# Substitutions in an antibody Fv against a bacterial thioesterase

Target thioesterase: MKSPFTAPYTVTIADINYGGHLGNDRALLIFQEARIRFLENFGFSEADIGEGKGLVVVEAGCRYLREVFLHDELEVRVVLGEVAGKKATLEYVVIRKGDGQEVVTGFTAILAFDYGLRKVASLPEAFLAINRGSR

Starting antibody Fv: VH: QVQLQQSGPELVRPGVSVKISCKGSGYTNNNNWAHWVKQSHAESLEWIGVIFPGVDYTNYNQKFKDKATMTVDISSSTAYLELARLTSEDSAIYYCARKDGSHTSFQYWGQGTLVTVSS VL: DIVMTQTPKFLLVSAGDKVTITCKASQSSSNMYTWYQQKPGQSPKLLIYYGSKRATGVPDRFTGSGYGTDFTFTISTVQAEDLAVYFCQQGSVTLSTFGGGTKVEIK

A model of the two together, with the target as the first chain:
């Protein structure tokens, strides 16, 4: 099995709350940056995951495991997880490179959206094929 | 500089098959989507299909599903289009093309391969 | 399937004229429209993407606009070197559909 996709992320001052730690709201932005890079690795974008269907996030969650500080170098693992009906779940693990610790984990549930018809669509076969290539 | 180099012209008899190659170079990412386009005359471009070798994916225009077979040799960065049971209707210029990673438009085109089917 | 209807099929114009070409899609799609120029003996060349964005090195006289199903390509002041066939295209990373083409000749 191939190694999961990872993307780098450097914590900047924009990510830090007044208390000197990663802001609670920043996990989803870190996930999105990594998701965009994940999609680009397969020739997709959030606007087109195949058949001209855009990616929309309908649910998100995260778990904060350890504090994250300014200039921490992170590695964000992104995996296409469960697919059920028209919904797919992307899973994220954020690892601090300096000590190898998992600092944040989470997920986003996504749908394919046809912006021309303004409706939810079936997930494109090309997007689902990501799991076949990862074997 | 991204370049797509196609195999040379083909003159063939009806009923046989032909296989066209398209070798890519200059990519920062060698595992890219390859598209094929048919041009029967100057005012006609028809999309044949796409192949993405990284995830073993193909999608054919329904019109060409029984005519065309796309394959890729990843190690040589070469895409192939095989056309079966040729007739005069298959005489055309065939292009390979690739989209920019962030766009849905064909940024890169091969020089074209002329296929002539003669009786 | 999306059908792309491109009009007109042919234009004979003088240098300095304005050229207008339209493309109509059978279904609405987000901003995925592209315009190509193909000069005699050459491969198609990308001019306009996302309906209105000019590709690198494309002169200002080439513009694209439109919304929904109706898209327009314009050459503001046609030059002799613009003799070509022009194609619209709609598509995604996994499929494409071309318009029927417009041959522009300069008298």
């Amino acid at each position: 099995m191939k190694s999961p996709f990872t993307a780098p992320y450097t914590v900047t001052i924009a990510d830090i709350n007044y208390g000197g730690h990663l802001g609670n709201d920043r996990a989803l932005l870190i996930f999105q940056e990594a998701r965009i890079r994940f999609l680009e690795n397969f020739g997709f974008s959030e606007a087109d995951i195949g058949e001209g269907k855009g990616l929309v996030v309908v649910e998100a969650g995260c778990r904060y495991l350890r504090e994250v500080f300014l200039h921490d170098e992170l590695e964000v693992r992104v995996v296409l997880g469960e697919v059920a009906g028209k919904k797919a779940t992307l899973e994220y693990v954020v690892i601090r490179k300096g000590d190898g610790q998992e600092v944040v984990t989470g997920f986003t549930a996504i749908l394919a959206f046809d912006y021309g018809l303004r409706k939810v669509a079936s997930l494109p076969e090309a997007f689902l094929a990501i799991n076949r290539g990862s074997r | 500089q991204v370049q797509l180099q196609q195999s040379g012209p083909e003159l063939v008899r009806p009923g046989v098959s032909v296989k066209i190659s398209c070798k890519g170079s200059g990519y920062t990412n060698n595992n890219n989507w390859a598209h094929w386009v048919k041009q029967s005359h100057a005012e006609s471009l028809e999309w044949i299909g796409v192949i993405f070798p990284g995830v073993d994916y193909t999608n054919y225009n329904q019109k060409f599903k029984d005519k065309a077979t796309m394959t890729v040799d990843i190690s040589s960065s070469t895409a192939y289009l095989e056309l079966a049971r040729l007739t005069s209707e298959d005489s055309a210029i065939y292009y390979c093309a690739r989209k920019d990673g962030s766009h849905t438009s064909f940024q890169y085109w091969g020089q074209g391969t002329l296929v002539t089917v003669s009786s | 399937d999306i059908v792309m209807t491109q009009t007109p099929k042919f234009l004979l114009v003088s240098a300095g004229d304005k050229v207008t070409i339209t493309c109509k899609a059978s279904q609405s799609s987000s901003n995925m429209y592209t315009w190509y120029q193909q000069k005699p003996g050459q491969s198609p060349k990308l001019l306009i993407y996302y309906g209105s964005k000019r590709a690198t090195g494309v002169p200002d006289r080439f513009t694209g606009s439109g919304y929904g199903t109706d898209f327009t390509f314009t050459i503001s002041t046609v030059q002799a070197e613009d003799l070509a066939v022009y194609f619209c295209q709609q598509g995604s990373v996994t499929l494409s559909t071309f318009g029927g083409g417009t041959k522009v000749e300069i008298k």

Residues are numbered sequentially along each chain. Antibody residues are marked heavy or light, and all others belong to the target. Every structure and binding outcome here came from computation rather than experiment.

The site spanned a helix ending at F42, the loop running from G43 to G52, and a second helix bearing E125, A126 and A129. Initially, heavy W33, F52 and V55 gathered around F42, while heavy Y57 lay against E125 and A126. Light S92, V93 and T94 followed the loop, making hydrogen bonds to D48 and the backbone of E51 and G52. Each mutant was compared with the parent sequence, meaning the best design up to that point.

## Heavy G54Q and light T94D

Consider heavy G54Q with light T94D. Relative to the parent sequence, predicted affinity was raised.

In CDR-H2, heavy Q54 grazed K2 as well as G133. In CDR-L3, light D94 kept the threonine's hydrogen bond to the E51 backbone and added contact with G50 and A126, although its negative charge sat near E51. Heavy N31 also gained a hydrogen bond to the E40 backbone. The added contacts may have outweighed the repulsion, but neither substitution could be credited alone. Both were carried forward.

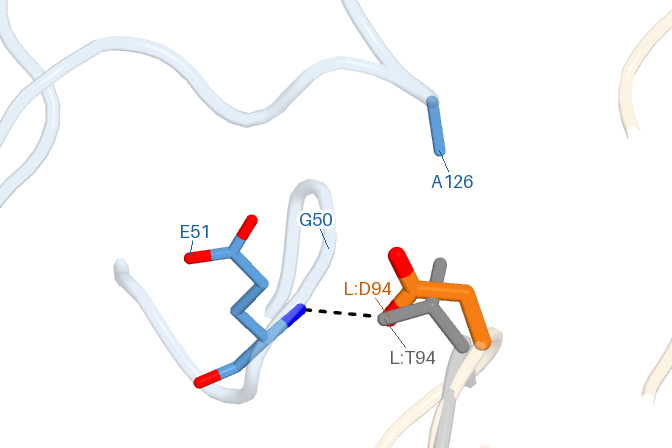
Light T94D beside G50, E51 and A126, with the old side chain in gray, the new one in orange and target residues in blue. Here and below, any dashes link polar atoms that lie close in one sampled model; only those that persist from model to model count as bonds in the text.

## Heavy V55I and light S29R

Under heavy V55I and light S29R, modelled binding was better.

The longer heavy I55 still met F42 and A129 and now reached I130, a sensible match between hydrophobic side chains. In CDR-L1, light R29 hydrogen-bonded to the E51 backbone, where serine had made no lasting contact, though it approached the positively charged K53. Heavy N31 lost its bond to E40. Either substitution could have supplied the gain, and both entered the parent sequence.

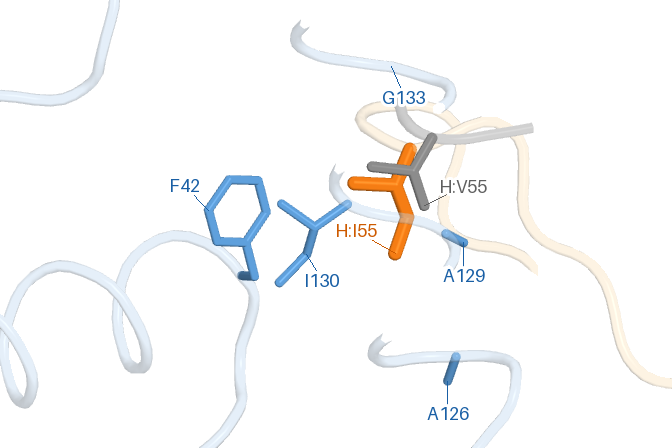
Heavy V55I among F42, A126, A129, I130 and G133.

## Heavy A34V

Heavy A34V was expected to leave affinity about the same. Neither side chain at this CDR-H1 position engaged the target, so the extra bulk apparently had nothing to act on. Alanine stayed.

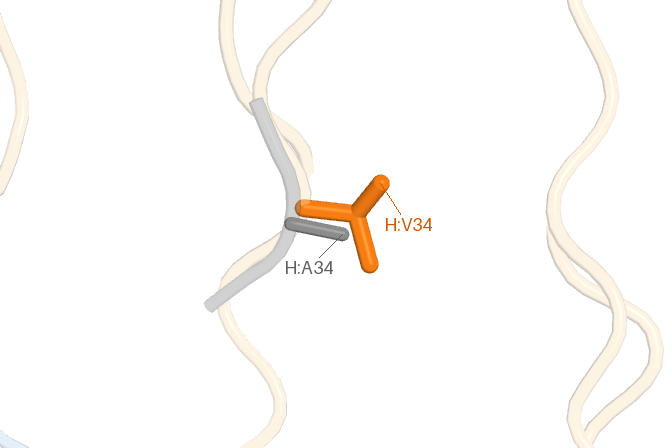
Heavy A34V, with no target residue near enough to draw.

## Light M32L

Swapping in light M32L gave a mutant predicted to bind much like the parent sequence. In CDR-L1, methionine had rested against G52, whereas the branched leucine only brushed D48. The G52 contact therefore seemed dispensable, but the substitution was not adopted.

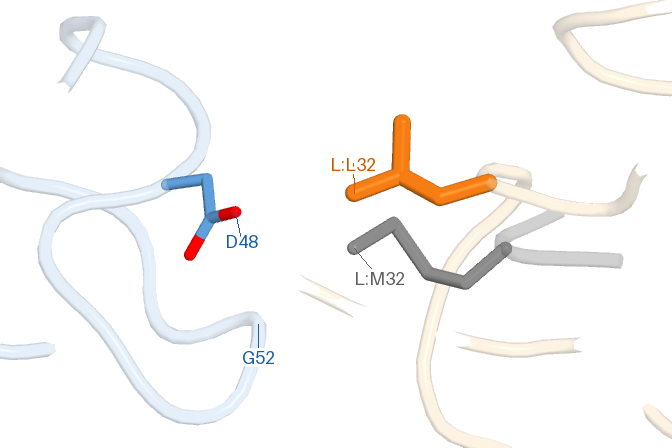
Light M32L near D48 and G52.

## Light S28L and light L95N

With light S28L and light L95N, the antibody was computed to bind about as strongly as before.

Light L28 pressed more fully against G116 than serine had, while the polar light N95 retained little of leucine's contact with E51. Light R29 also no longer lay near K53. These changes may have cancelled, or each may have mattered little. Neither substitution was kept.

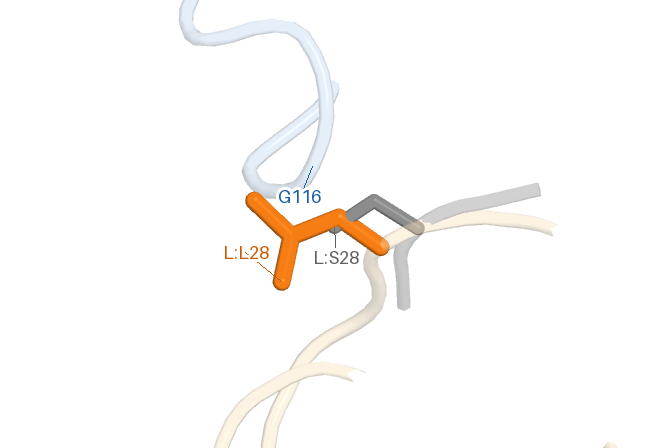
Light S28L next to G116.

## Heavy W33D and light R29Y

Per the model, heavy W33D with light R29Y probably impaired recognition of the target.

In CDR-H1, heavy W33 had hydrogen-bonded to the F42 backbone and leaned on F44, and aspartate did neither. Light Y29 touched E51 but lacked arginine's backbone bond. Heavy F52 also left F42, while heavy I55 gained F44. A carboxylate may be poorly suited to the neighbourhood of these phenylalanines, but the pair did not reveal which substitution was costly. Both were discarded.

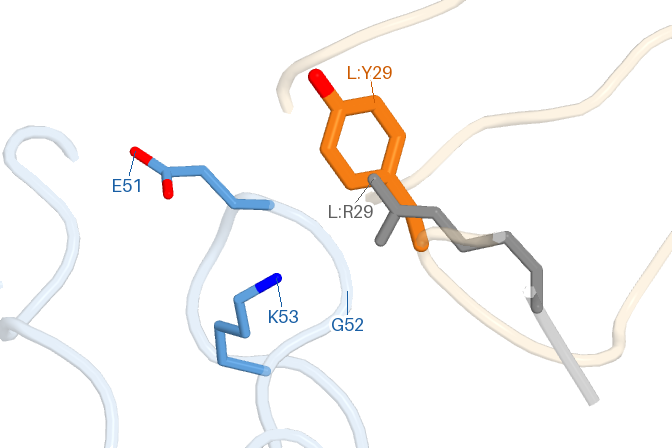
Light R29Y near E51, G52 and K53, with the old antibody overlaid on the new pose.

## Light V93A

Consider light V93A. Relative to the parent sequence, predicted affinity was lowered.

Alanine preserved the contact with F44 and the hydrogen bond from its own backbone to D48, but it no longer nestled against D48. This suggested that valine's branched side chain filled useful space between the two target residues. Valine was retained.

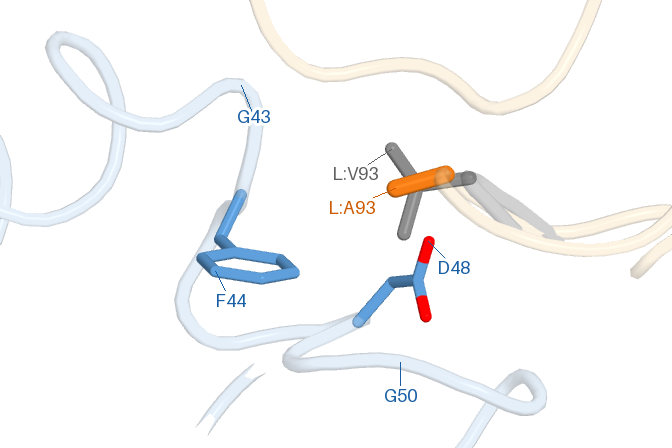
Light V93A beside G43, F44, D48 and G50.

## Light S30T

Under light S30T, modelled binding was essentially unaffected. Serine had made no persistent contact, and threonine, one methyl group larger, merely skimmed Y115. This CDR-L1 position appeared peripheral, and the parent sequence stood.

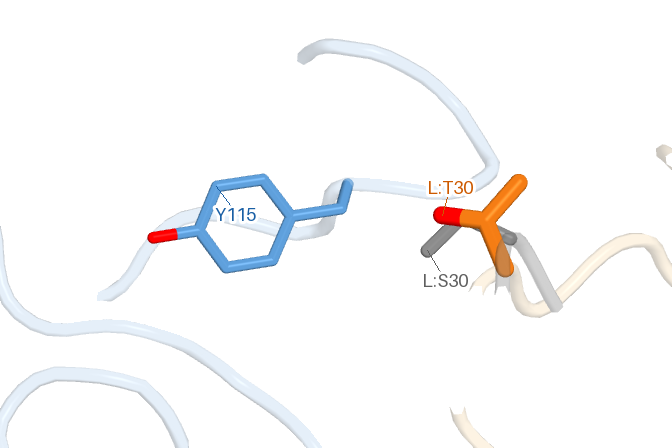
Light S30T near Y115.

## Heavy W33V

Heavy W33V was expected to raise affinity for the target.

Valine gave up tryptophan's hydrogen bond and its contact with F44, only grazing F42 and G43. Around it, heavy F52 shifted from F42 to G43 and F44, and heavy N31 regained its bond to the E40 backbone, although light L95 lost contact with E51. A smaller side chain may have let its neighbours settle more favorably. The earlier loss with heavy D33 might then have reflected its charge or the accompanying light R29Y, rather than the missing tryptophan. Heavy V33 joined the parent sequence.

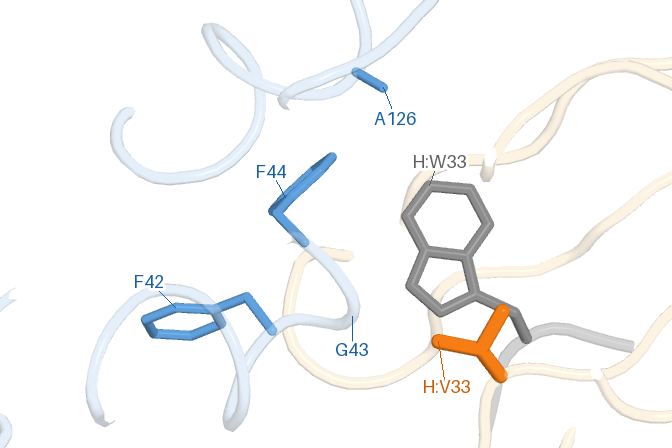
Heavy W33V with F42, G43, F44 and A126.

## Heavy N31Y and light D94E

Swapping in heavy N31Y and light D94E produced a weaker predicted binder.

In CDR-H1, heavy Y31 still lay against G43 but lost the hydrogen bond that asparagine's compact amide had made with the E40 backbone. Light E94 reproduced aspartate's contacts, including its proximity to the acidic D48 and E51. Elsewhere, heavy Q54 lost a hydrogen bond to N41, and light R29 was no longer near K53. The missing bonds offered a plausible explanation, though the longer glutamate could also have contributed. Neither substitution was carried forward.

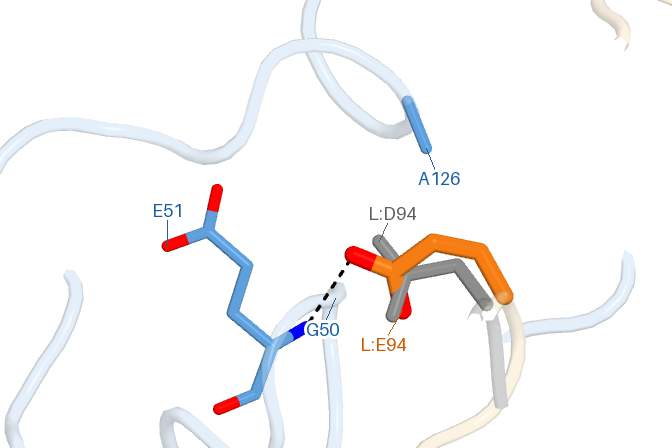
Light D94E beside G50, E51 and A126.

## Light L95F

With light L95F, the antibody was computed to bind more strongly.

Leucine had by now lost touch with the target, and the larger phenylalanine reached E51, whose aliphatic stem can support an aromatic ring. Nearby, light S92 gained hydrogen bonds to D48 and the G52 backbone, along with contact with G50. Light R29 also ceased to lie near K53. The ring may thus have helped seat CDR-L3 as a whole. This mutant became the parent sequence.

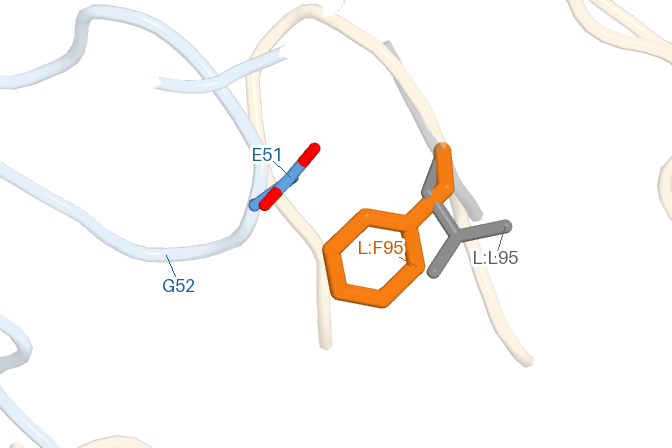
Light L95F next to E51 and G52.

## Heavy S102T

Per the model, heavy S102T probably left recognition intact. Neither residue at this CDR-H3 position held a contact with the target. A hydrogen bond appeared between heavy N29 and E40, without evident benefit, and serine was kept.

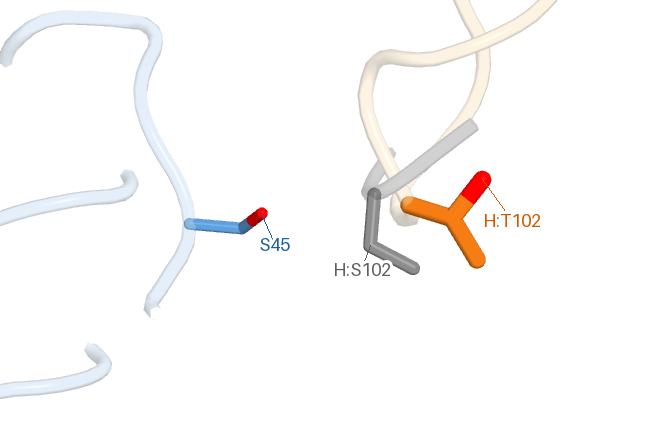
Heavy S102T in the vicinity of S45.

## Heavy F52Y and light S92R

Consider heavy F52Y with light S92R. Relative to the parent sequence, predicted affinity was sharply lowered.

Light R92 touched E51 and G52 but lost serine's hydrogen bonds to D48 and the loop backbone. Heavy Y52 kept F44 and exchanged G43 for F42. Heavy N31 lost its hold on E40 and G43, and light F95 left E51, while light V93 gained G50. Arginine might seem suited to an acidic loop, but it was perhaps too long to replace a closely fitted hydroxyl. The tyrosine's share of the loss remained unknown, and both substitutions were rejected.

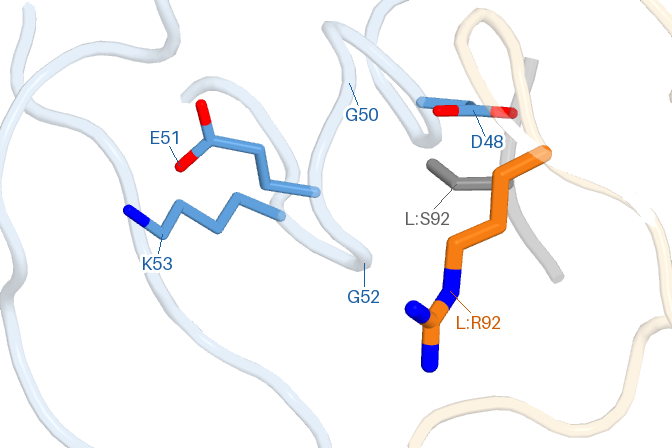
Light S92R with D48, G50, E51, G52 and K53.

## Light S28D and light R29K

Under light S28D and light R29K, modelled binding was about the same.

Light D28, like serine, only brushed G116. Light K29 lost the bond to the E51 backbone and made glancing contact with E51, G52 and D114. That bond therefore seemed inessential, at least in this pairing. The parent sequence was unchanged.

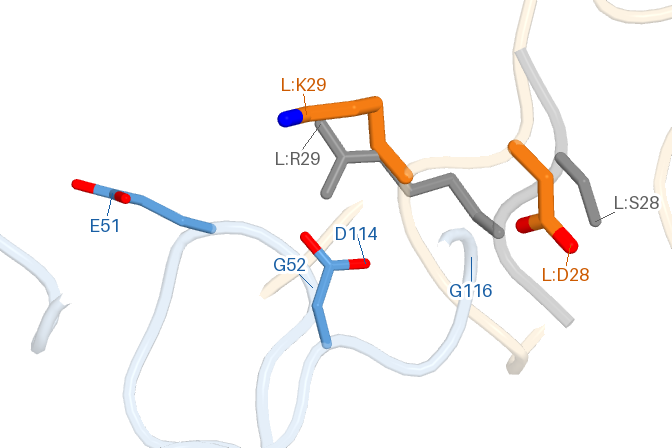
Light R29K and light S28D near E51, G52, D114 and G116.

## The final design

The best design overall was the light L95F mutant: VH: QVQLQQSGPELVRPGVSVKISCKGSGYTNNNNVAHWVKQSHAESLEWIGVIFPQIDYTNYNQKFKDKATMTVDISSSTAYLELARLTSEDSAIYYCARKDGSHTSFQYWGQGTLVTVSS VL: DIVMTQTPKFLLVSAGDKVTITCKASQSRSNMYTWYQQKPGQSPKLLIYYGSKRATGVPDRFTGSGYGTDFTFTISTVQAEDLAVYFCQQGSVDFSTFGGGTKVEIK

It carried heavy W33V, G54Q and V55I with light S29R, T94D and L95F. Its predicted binding was far better than that of the starting antibody, and its interface was modelled with confidence.

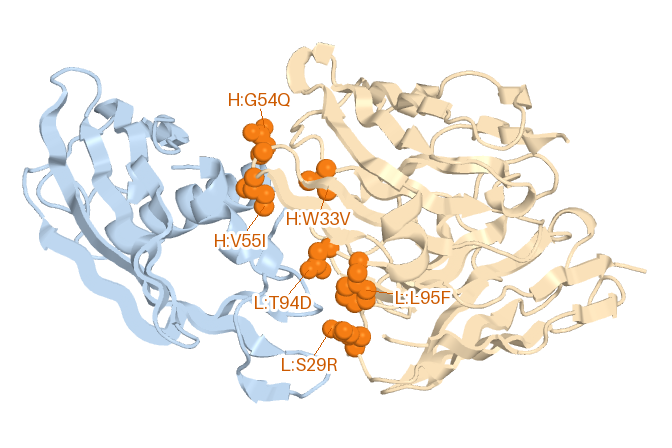
The final complex, with the target in pale blue, the antibody in pale orange and side chains that differ from the start as orange spheres.

## What this target wants from a binder

The predictions favored a close fit between CDR-L3 and the loop from D48 to G52: a small hydrogen-bonding serine at light 92, valine rather than alanine at light 93, and an aromatic ring at light 95. Aspartate at light 94 was accommodated despite the nearby acids, and light 29 accepted arginine or lysine.

On the heavy chain, they favored hydrophobic contact with F42, F44, A129 and I130, supplied by heavy F52 and I55, with heavy Q54 touching F42 and heavy Y57 lying along the second helix. A small nonpolar side chain was preferred to tryptophan at heavy 33, and asparagine at heavy 31 reached the E40 backbone.

The modelled losses argued against shrinking light 93. Less certainly, since these came in pairs, they argued against bulk at light 92, an acid at heavy 33, glutamate at light 94, and tyrosine at heavy 31, heavy 52 or light 29. The substitutions tried at heavy 34 and 102 and at light 28, 30 and 32 offered no predicted gain.